Q: The target is a DUF3868 domain-containing protein from Terrimonas sp.

Its sequence: MKILITYLVTLTIFTLSCFGQKSINLIMSIDNQIAVGSLSNIEITLINHDDIKESIEVSYYPGNLSISDSGYKKLLSADIKYMLLTFNYFENCKSGQKKYNYEIEVKKSWLENHFTVLNIYNTNKRQYKNVYMPLPSKNYTYEVIYPGGSVRRVTKKMLSNDCN

The starting nanobody binder, numbered sequentially: EVQLQASGGGLVQAGGSLRLSCAASGSDFDVLAMAWYRQSPGKERELVAKSERRSTEYADSVKGRFTISNDAAKNTVDLQMNSLKPEDTAVYYCNAHVVLARGGREYPYEVWGQGTQVTVSS

The predicted pose of the binder on its target:
């Protein structure tokens, strides 16, 4: 009786461990617009200490970044050197559709917050060009907002303030 | 707030070597990239070498002579300058792109060091 119960519990646990999803409360905006429906190929890419990459597909809608339990467990591994959120964004313009590739280094702490807001700004656009400094070798920047208060982001205007 | 402290400049004979070092200090930041720039009188500041997570980049004029290296644990970047020429005479500036985290916000931020003079005599 005890041996049969042990086998049944073990078999049941093994078969159930593959079906879960983890939901992370993430809201993304691009150029001050909530990102809805214009994103594709949304992945978290893990880079280990040997510079080997593994990409985990995720799904997204505002307030929900969904990842499998097995994928989420990989994100928490001590073997990870750093990780990137990557995706394509499509913008409809008069001259046609433009494609942007975004790549943002993410932190494990983002996965643990009650909420995370990721705001992305295209620094080639007139309204941001003289406001935000781009990431190194990129034409965009970002900010992340999470629980813990509010601190004003430093802008190019604030850095050029002479206090005269 | 993040500050950069550069050291290692000075006077050297042509063909000699110098090593520049730069350290980033402050609280609640991570380094995205560190770089060395230089500026000669009457010229614009130019990139000398840059170190990012996945790449290094060198100005054509220093390739094979200069080597950038970083120590992510100490938030330092070094520039080993070999086979120095009089044309390498300039003020050398350390630059960093960091992610600053404070009070429920994280954002990228660029910071510059105060510069260090390198003079190469013929």
């Amino acid at each position: 009786m005890k041996i049969l119960i042990t086998y049944l519990v073990t078999l049941t646990i093994f078969t159930l461990s593959c079906f879960g999803q983890k939901s992370i409360n993430l809201i993304m905006s691009i150029d001050n617009q909530i990102a809805v429906g214009s994103l594709s190929n949304i992945e978290i890419t893990l880079i280990n200490h040997d510079d080997i990459k593994e990409s985990i597909e995720v799904s997204y809608y505002p307030g929900n970044l969904s990842i499998s339990d097995s994928g989420y467990k990989k994100l928490l591994s001590a073997d990870i050197k750093y990780m990137l959120l990557t995706f394509n964004y499509f913008e409809n313009c008069k001259s046609g559709q433009k494609k942007y590739n975004y790549e943002i280094e993410v932190k494990k702490s983002w996965l643990e917050n009650h909420f995370t807001v990721l705001n992305i700004y295209n620094t080639n656009k007139r309204q941001y060009k003289n406001v935000y400094m781009p990431l190194p070798s990129k034409n965009y920047t970002y900010e992340v907002i999470y629980p813990g208060g509010s601190v004003r982001r430093v802008t190019k205007k604030m850095l050029s303030n002479d206090c005269n | 707030e993040v500050q950069l402290q550069a050291s290692g400049g000075g006077l050297v004979q042509a063909g000699g070597s110098l090593r520049l070092s730069c350290a980033a200090s402050g609280s609640d930041f991570d380094v995205l990239a560190m770089a060395w720039y230089r500026q000669s009188p009457g010229k614009e500041r130019e990139l000398v070498a840059k170190s990012e997570r996945r790449s290094t980049e060198y100005a054509d004029s220093v390739k094979g002579r200069f080597t950038i290296s970083n120590d992510a644990a100490k938030n330092t970047v070094d520039l080993q300058m070999n086979s120095l020429k009089p044309e390498d005479t300039a003020v050398y500036y350390c630059n960093a792109h960091v992610v600053l985290a404070r009070g429920g916000r994280e954002y990228p931020y660029e910071v510059w060091g105060q510069g260090t003079q390198v003079t190469v005599s013929s």

A: Every structure and outcome here is a computed prediction, and nothing is measured.

Q: The first step is A101P in the binder's CDR3, where alanine grazes target Y146. Is complex formation favoured or disfavoured?

A: Favoured, in the prediction, so A101P enters the running best. Proline brushes target K107 and Y146, and binder Y107 gains a hydrogen bond to the backbone of target V154. With so little direct contact, proline may help by stiffening the loop.

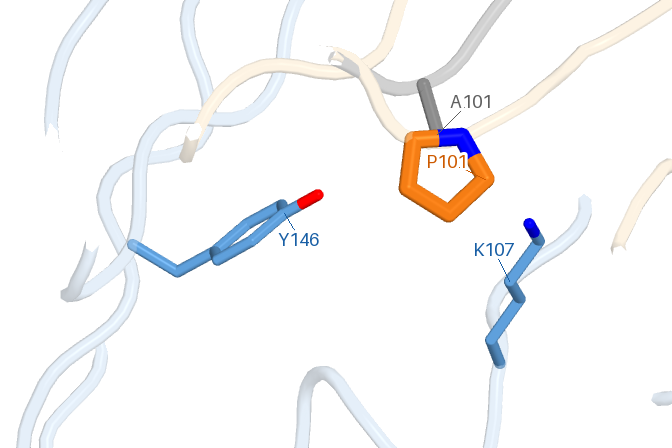
A101P beside target K107 and Y146, with the old side chain gray, the new one orange and target residues blue. These views use one predicted model apiece and draw its polar contacts as dashes; the text follows the consensus of the predictions, so the two can differ.

Q: Binder G104, in CDR3, shares a backbone hydrogen bond with target Y146. Does G104V make the binder less sticky?

A: Yes, it is predicted to be far less sticky, and the swap is dropped. The variant finds no reliable placement on the target. The loop may need a backbone shape that glycine adopts easily and branched valine resists.

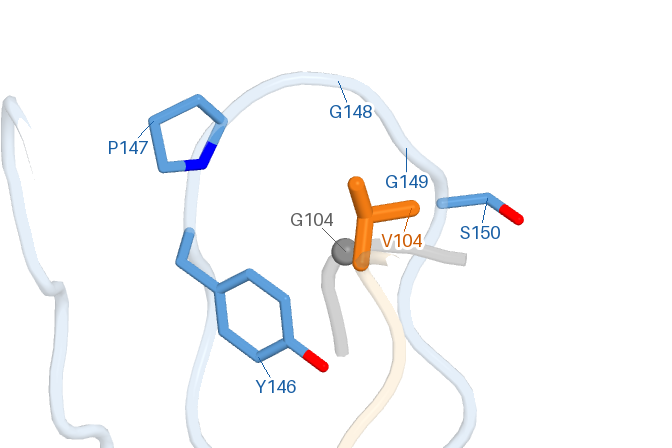
G104V near target residues Y146 to S150.

Q: The next step pairs L100V with G104A in CDR3. L100 has no lasting target contact, while G104 has that bond to Y146. Is binding unchanged?

A: No, computed binding goes down, and neither swap stays. V100 makes no lasting contact either. A104 keeps the bond and rests against target Y146, but binder G103 loses its backbone bond to target S150. Even a methyl group may disturb this turn, though L100V could contribute.

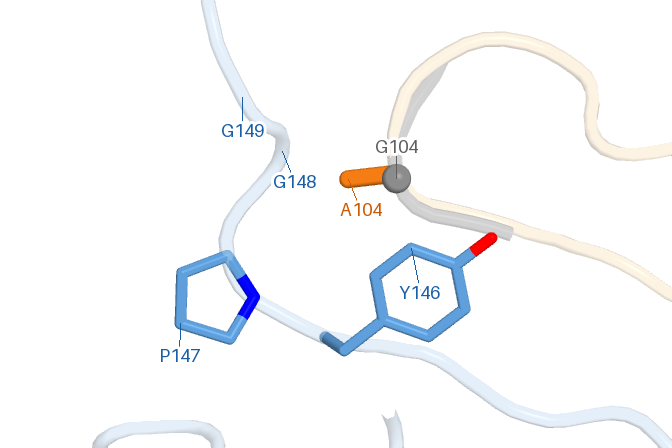
G104A with target Y146, P147, G148 and G149.

Q: In CDR1, L32 lies against target E105. Is L32G expected to keep, gain or lose binding?

A: It is expected to lose a great deal, so leucine stays. No convincing bound arrangement emerges. Removing the side chain probably costs packing and may also loosen CDR1.

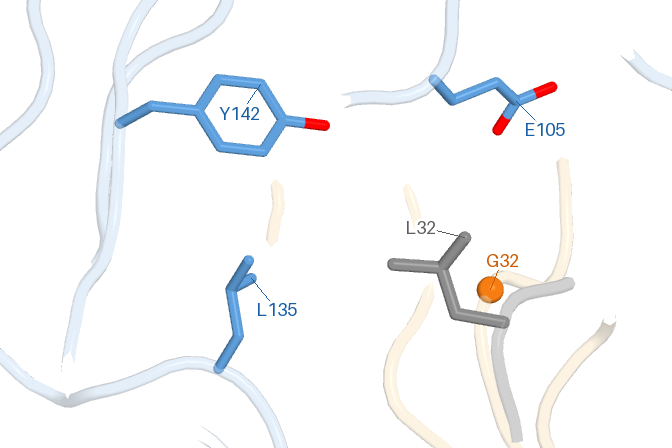
L32G with target E105, L135 and Y142.

Q: In CDR3, V99 skims target K107 and Y142, and G103 bonds to the backbone of target S150. Are V99P and G103P together likely to reinforce the interaction?

A: No, it is predicted to be badly undermined, and both are discarded. There is no dependable pose to inspect. Proline restricts the backbone and lacks an amide hydrogen to donate, so either swap could disrupt the loop.

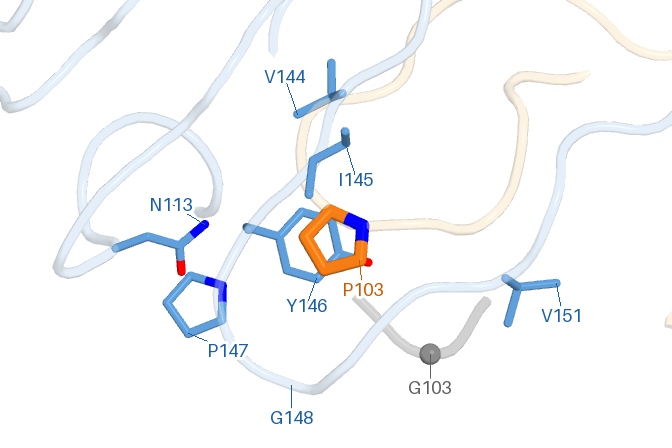
G103P, with the variant overlaid on the earlier design's pose, near target V144 to G148 and V151.

Q: K50 in CDR2 hydrogen-bonds to target S137, and H97 in CDR3 sits against target P136. Would K50R with H97V be a gain or a loss?

A: A predicted gain, and both join the running best. R50 gives up the serine bond, and both new side chains contact target P136. Valine and the hydrocarbon stretch of arginine may suit that nonpolar ring, but their contributions cannot be separated.

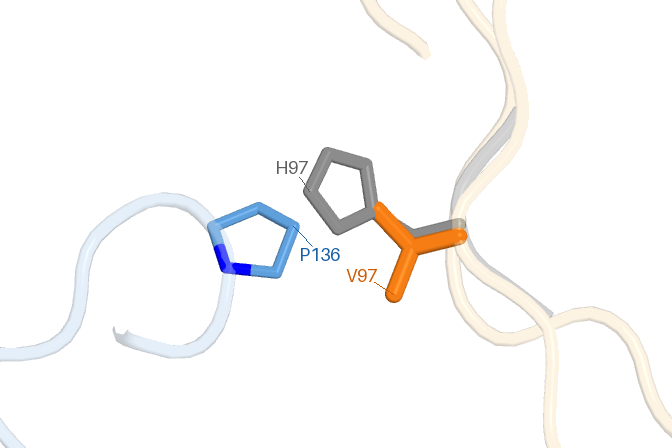
H97V beside target P136.

Q: R54 in CDR2 forms a salt bridge with target E103 but lies near the positive target K53. Y107 in CDR3 contacts target E143 and R153 and bonds to the V154 backbone. Do R54E and Y107F favour or disfavour the complex?

A: They disfavour it in the prediction, so the running best stands. E54 pairs with target K53 and hydrogen-bonds to Y82. F107 keeps the packing but lacks the hydroxyl for V154. Binder L32 also loses target E105, and binder E106 loses its bond to target W110. These losses seem to outweigh the new contacts.

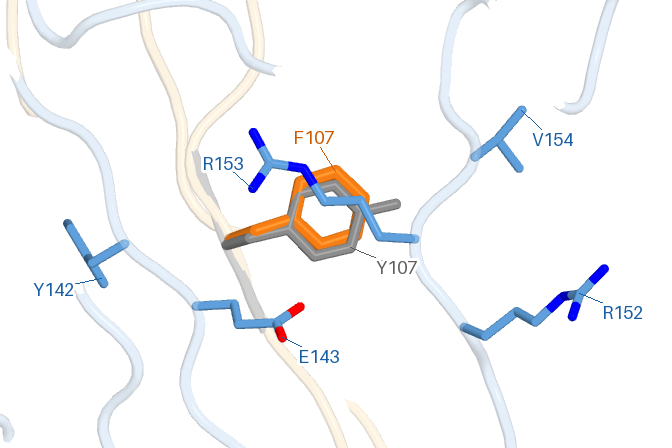
Y107F with target E143, R153 and V154.

Q: D30 in CDR1 makes a salt bridge to target K107, while P101 only brushes K107 and Y146. With D30W and P101D, is the binder less sticky?

A: No, it is modelled as about equally sticky, and the running best is retained. W30 lies against target E105 and K107. D101 takes over the K107 salt bridge, and both touches and hydrogen-bonds to target Y146. Moving the acid between loops may explain the even result.

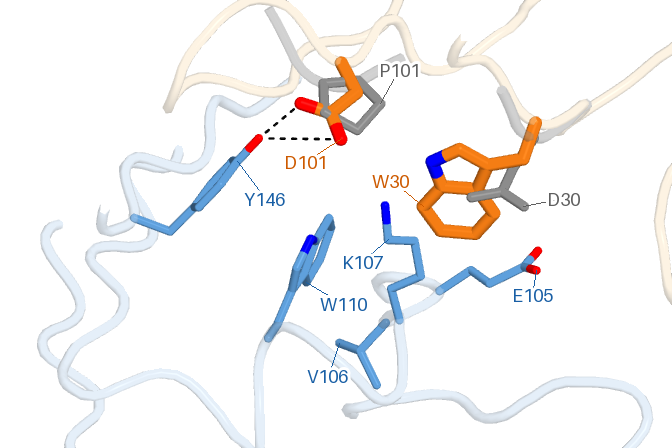
D30W and P101D with target E105, K107 and Y146.

Q: Binder E106, in CDR3, nestles against target K107 and Y146, with a salt bridge to K107, a hydrogen bond to W110 and a backbone bond to V144. Does E106W leave binding unchanged?

A: No, predicted binding falls sharply, so glutamate stays. Tryptophan touches all of those residues and keeps the backbone bond, but the salt bridge and the W110 bond vanish. Extra packing apparently cannot replace the carboxylate's polar contacts.

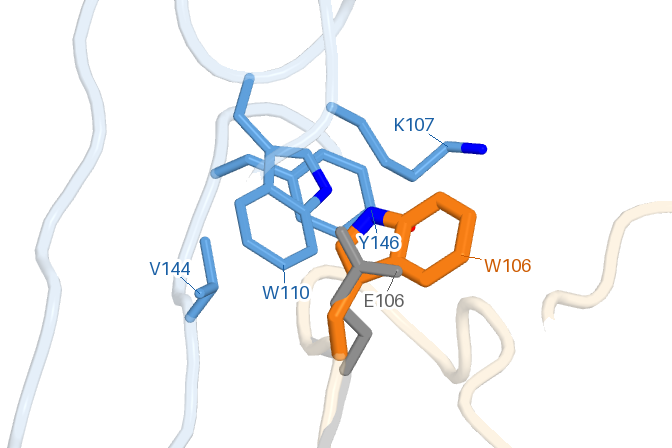
E106W among target K107, W110, V144 and Y146.

Q: In CDR3, R102 leans on target V151, and G104 bonds to target Y146. Should R102G with G104V keep, gain or lose binding?

A: It is predicted to lose heavily, and neither is kept. Both new residues bond to target Y146 through the backbone, yet binder R105 loses its bond to the V151 backbone and binder E106 its packing against target K107. A new glycine nearby does not appear to make up for valine at 104.

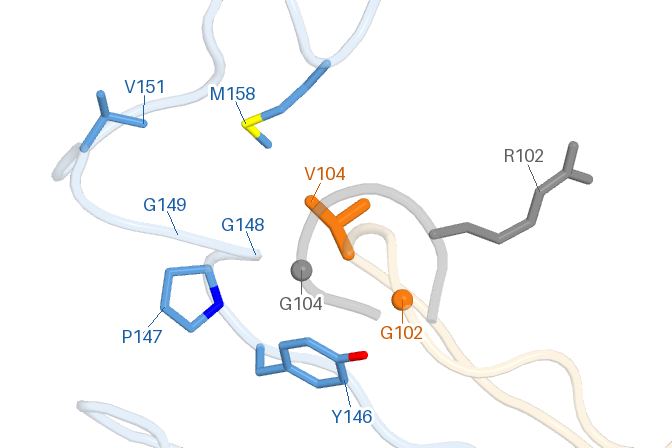
R102G and G104V with target Y146 to G149 and V151.

Q: Is G104E alone, at that same backbone contact with target Y146, likely to reinforce the interaction?

A: No, the modelled interaction weakens, so glycine remains. E104 holds the backbone bond and touches target G149, but binder R105 again loses its bond to target V151. A side chain here seems to unsettle neighbouring contacts.

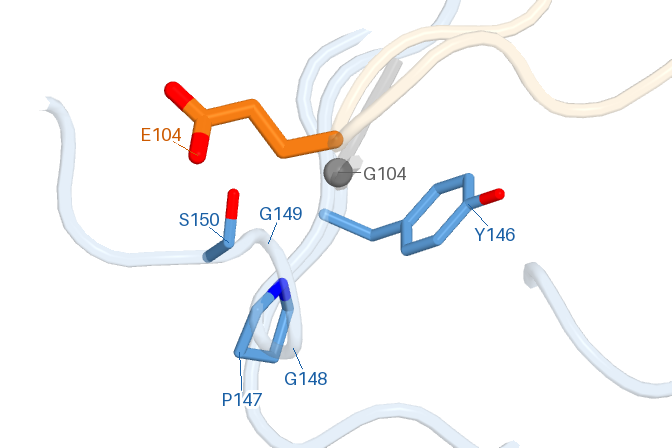
G104E beside target residues Y146 to S150.

Q: This step combines G104E with Y109W, where the CDR3 tyrosine just reaches target M133. Is that a gain or a loss?

A: A predicted loss, leaving the running best as it is. E104 still bonds to target Y146, and the larger W109 hardly engages M133. Binder R105 loses its V151 bond, and binder Y107 comes away from target R153. The cost of replacing G104 probably persists.

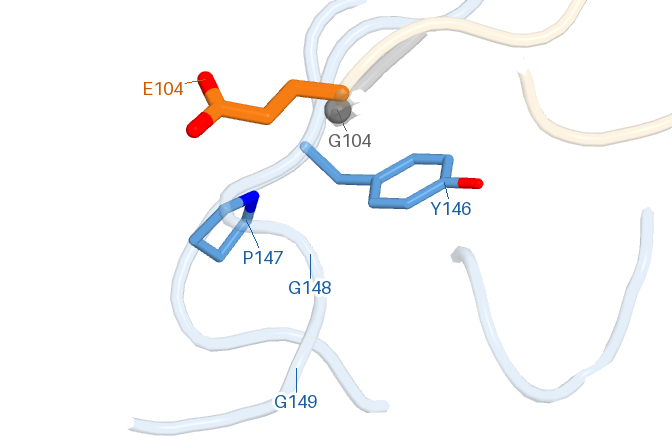
G104E with target Y146, P147, G148 and G149.

Q: E57 in CDR2 grazes target S137. R105 in CDR3 forms a salt bridge with target E143, contacts I145 and V151, and bonds to the V151 backbone. Is complex formation favoured by E57P with R105F?

A: It is predicted to be favoured, and both enter the running best. P57 has no stable target contact. F105 trades the polar bonds for packing across target E143, I145, V151, R152 and R153, while binder G103 gains a backbone bond to target G149. The ring plausibly suits the nonpolar residues and the carbon stems of the charged ones, though P57 may contribute indirectly.

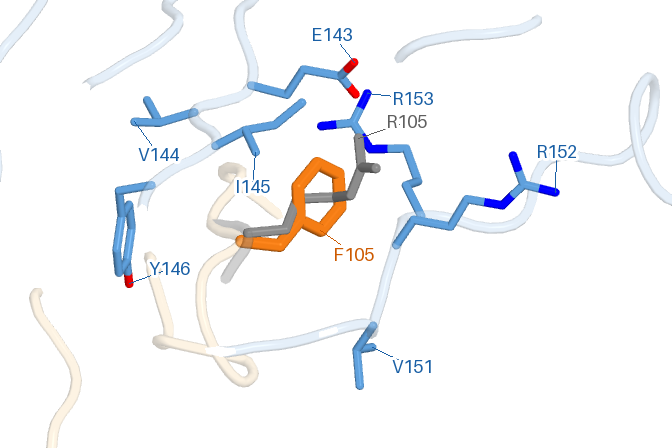
R105F with target E143, I145 and V151 to R153.

Q: A33 in CDR1 rests on target P136, and G103 now has that G149 bond. Do A33V and G103S make the binder less sticky?

A: Yes, far less in the prediction, and both are dropped. V33 still meets P136, while S103 bonds to the backbone of target G148 instead. Binder L32 and E52 lose their packing on target E105 and P136 respectively, and binder E106 loses its W110 bond. Crowding near P136 or an altered turn could be responsible.

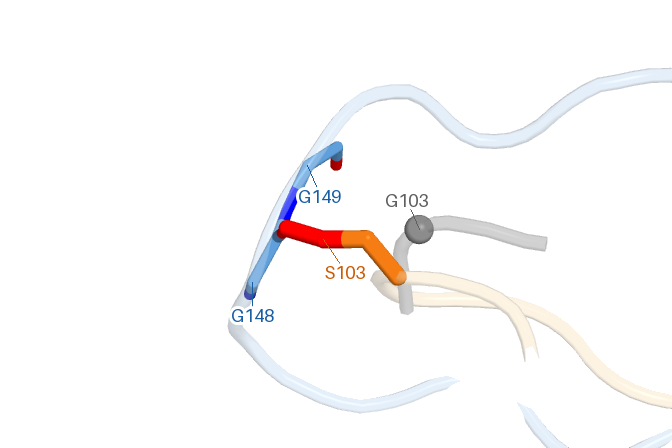
G103S beside target G148 and G149.

Q: Binder L32 contacts target E105, and binder F105 covers the patch around target I145 and V151. Do L32K and F105S leave binding unchanged?

A: No, computed binding drops steeply, so neither carries forward. K32 gains a salt bridge to target E105, but S105 makes only a backbone bond to target Y146. The binder shifts, and its E106 loses hydrogen bonds to target W110 and Y146. Losing the ring is a plausible cause, although the lysine may share the blame.

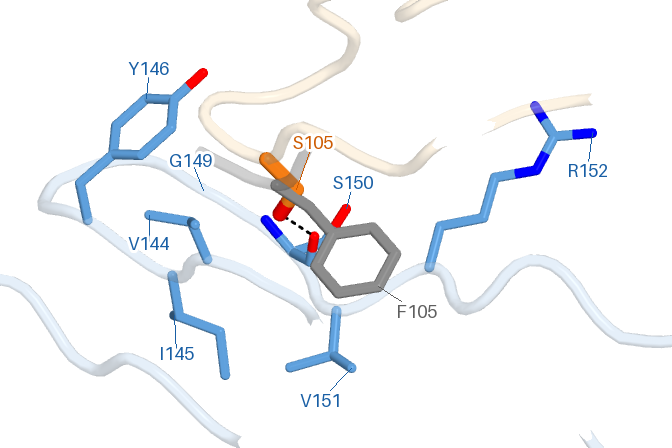
F105S with target I145, Y146, V151 and R152.

Q: Binder R54 touches and pairs with target E103, near target K53, and F105 still covers its patch. Is R54Y with F105R expected to keep, gain or lose binding?

A: It is expected to lose binding, so the running best holds. Y54 contacts target L84 and E103, replacing the salt bridge with a hydrogen bond. R105 regains its bridge to target E143 but sits against the positive R153, and binder E106 loses its bond to target Y146. Charge repulsion and the missing E103 bridge may both matter.

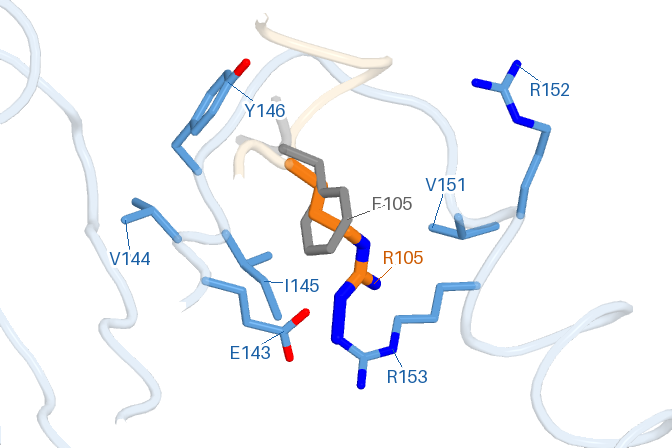
F105R with target E143, I145, V151 and R153.

Q: Which design is best overall?

A: The one carrying K50R, E57P, H97V, A101P and R105F. It is predicted to bind far better than the start, with a confidently modelled interface.

Its sequence: EVQLQASGGGLVQAGGSLRLSCAASGSDFDVLAMAWYRQSPGKERELVARSERRSTPYADSVKGRFTISNDAAKNTVDLQMNSLKPEDTAVYYCNAVVVLPRGGFEYPYEVWGQGTQVTVSS

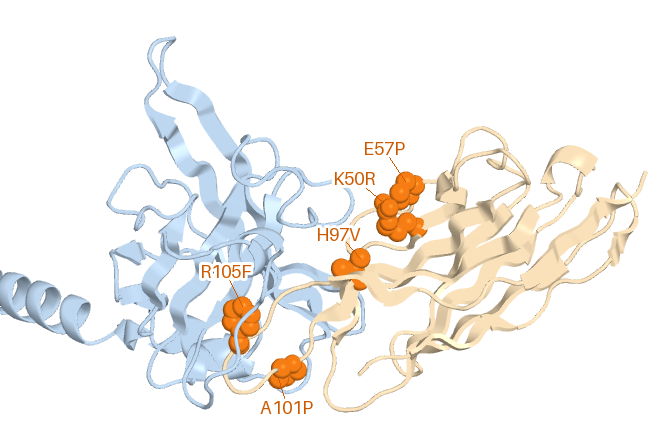
The whole final complex, with the target pale blue, the binder pale orange and side chains that differ from the start as orange spheres.

Q: What does this target want from a binder?

A: The predictions favour a CDR3 that bonds backbone to backbone with target V144, Y146 and G149, with proline at binder 101 and glycines at 103 and 104. The case for glycine is firmest at 104, where single swaps isolate it. They favour glutamate at binder 106 for target K107, W110 and Y146. Paired swaps suggest phenylalanine at 105 and tyrosine at 107 for the surface around target E143, I145 and R153.

Elsewhere, the favoured design surrounds target P136 with A33, R50, E52 and V97, and keeps leucine at 32. It matches charges through binder D30, R53 and R54, which face target K107, E105 and E103 respectively.

The predictions argue against a side chain at 104, glycine at 32, tryptophan at 106, and prolines at 99 and 103 together. They also warn against trusting a new salt bridge or extra packing when established contacts are lost along with it.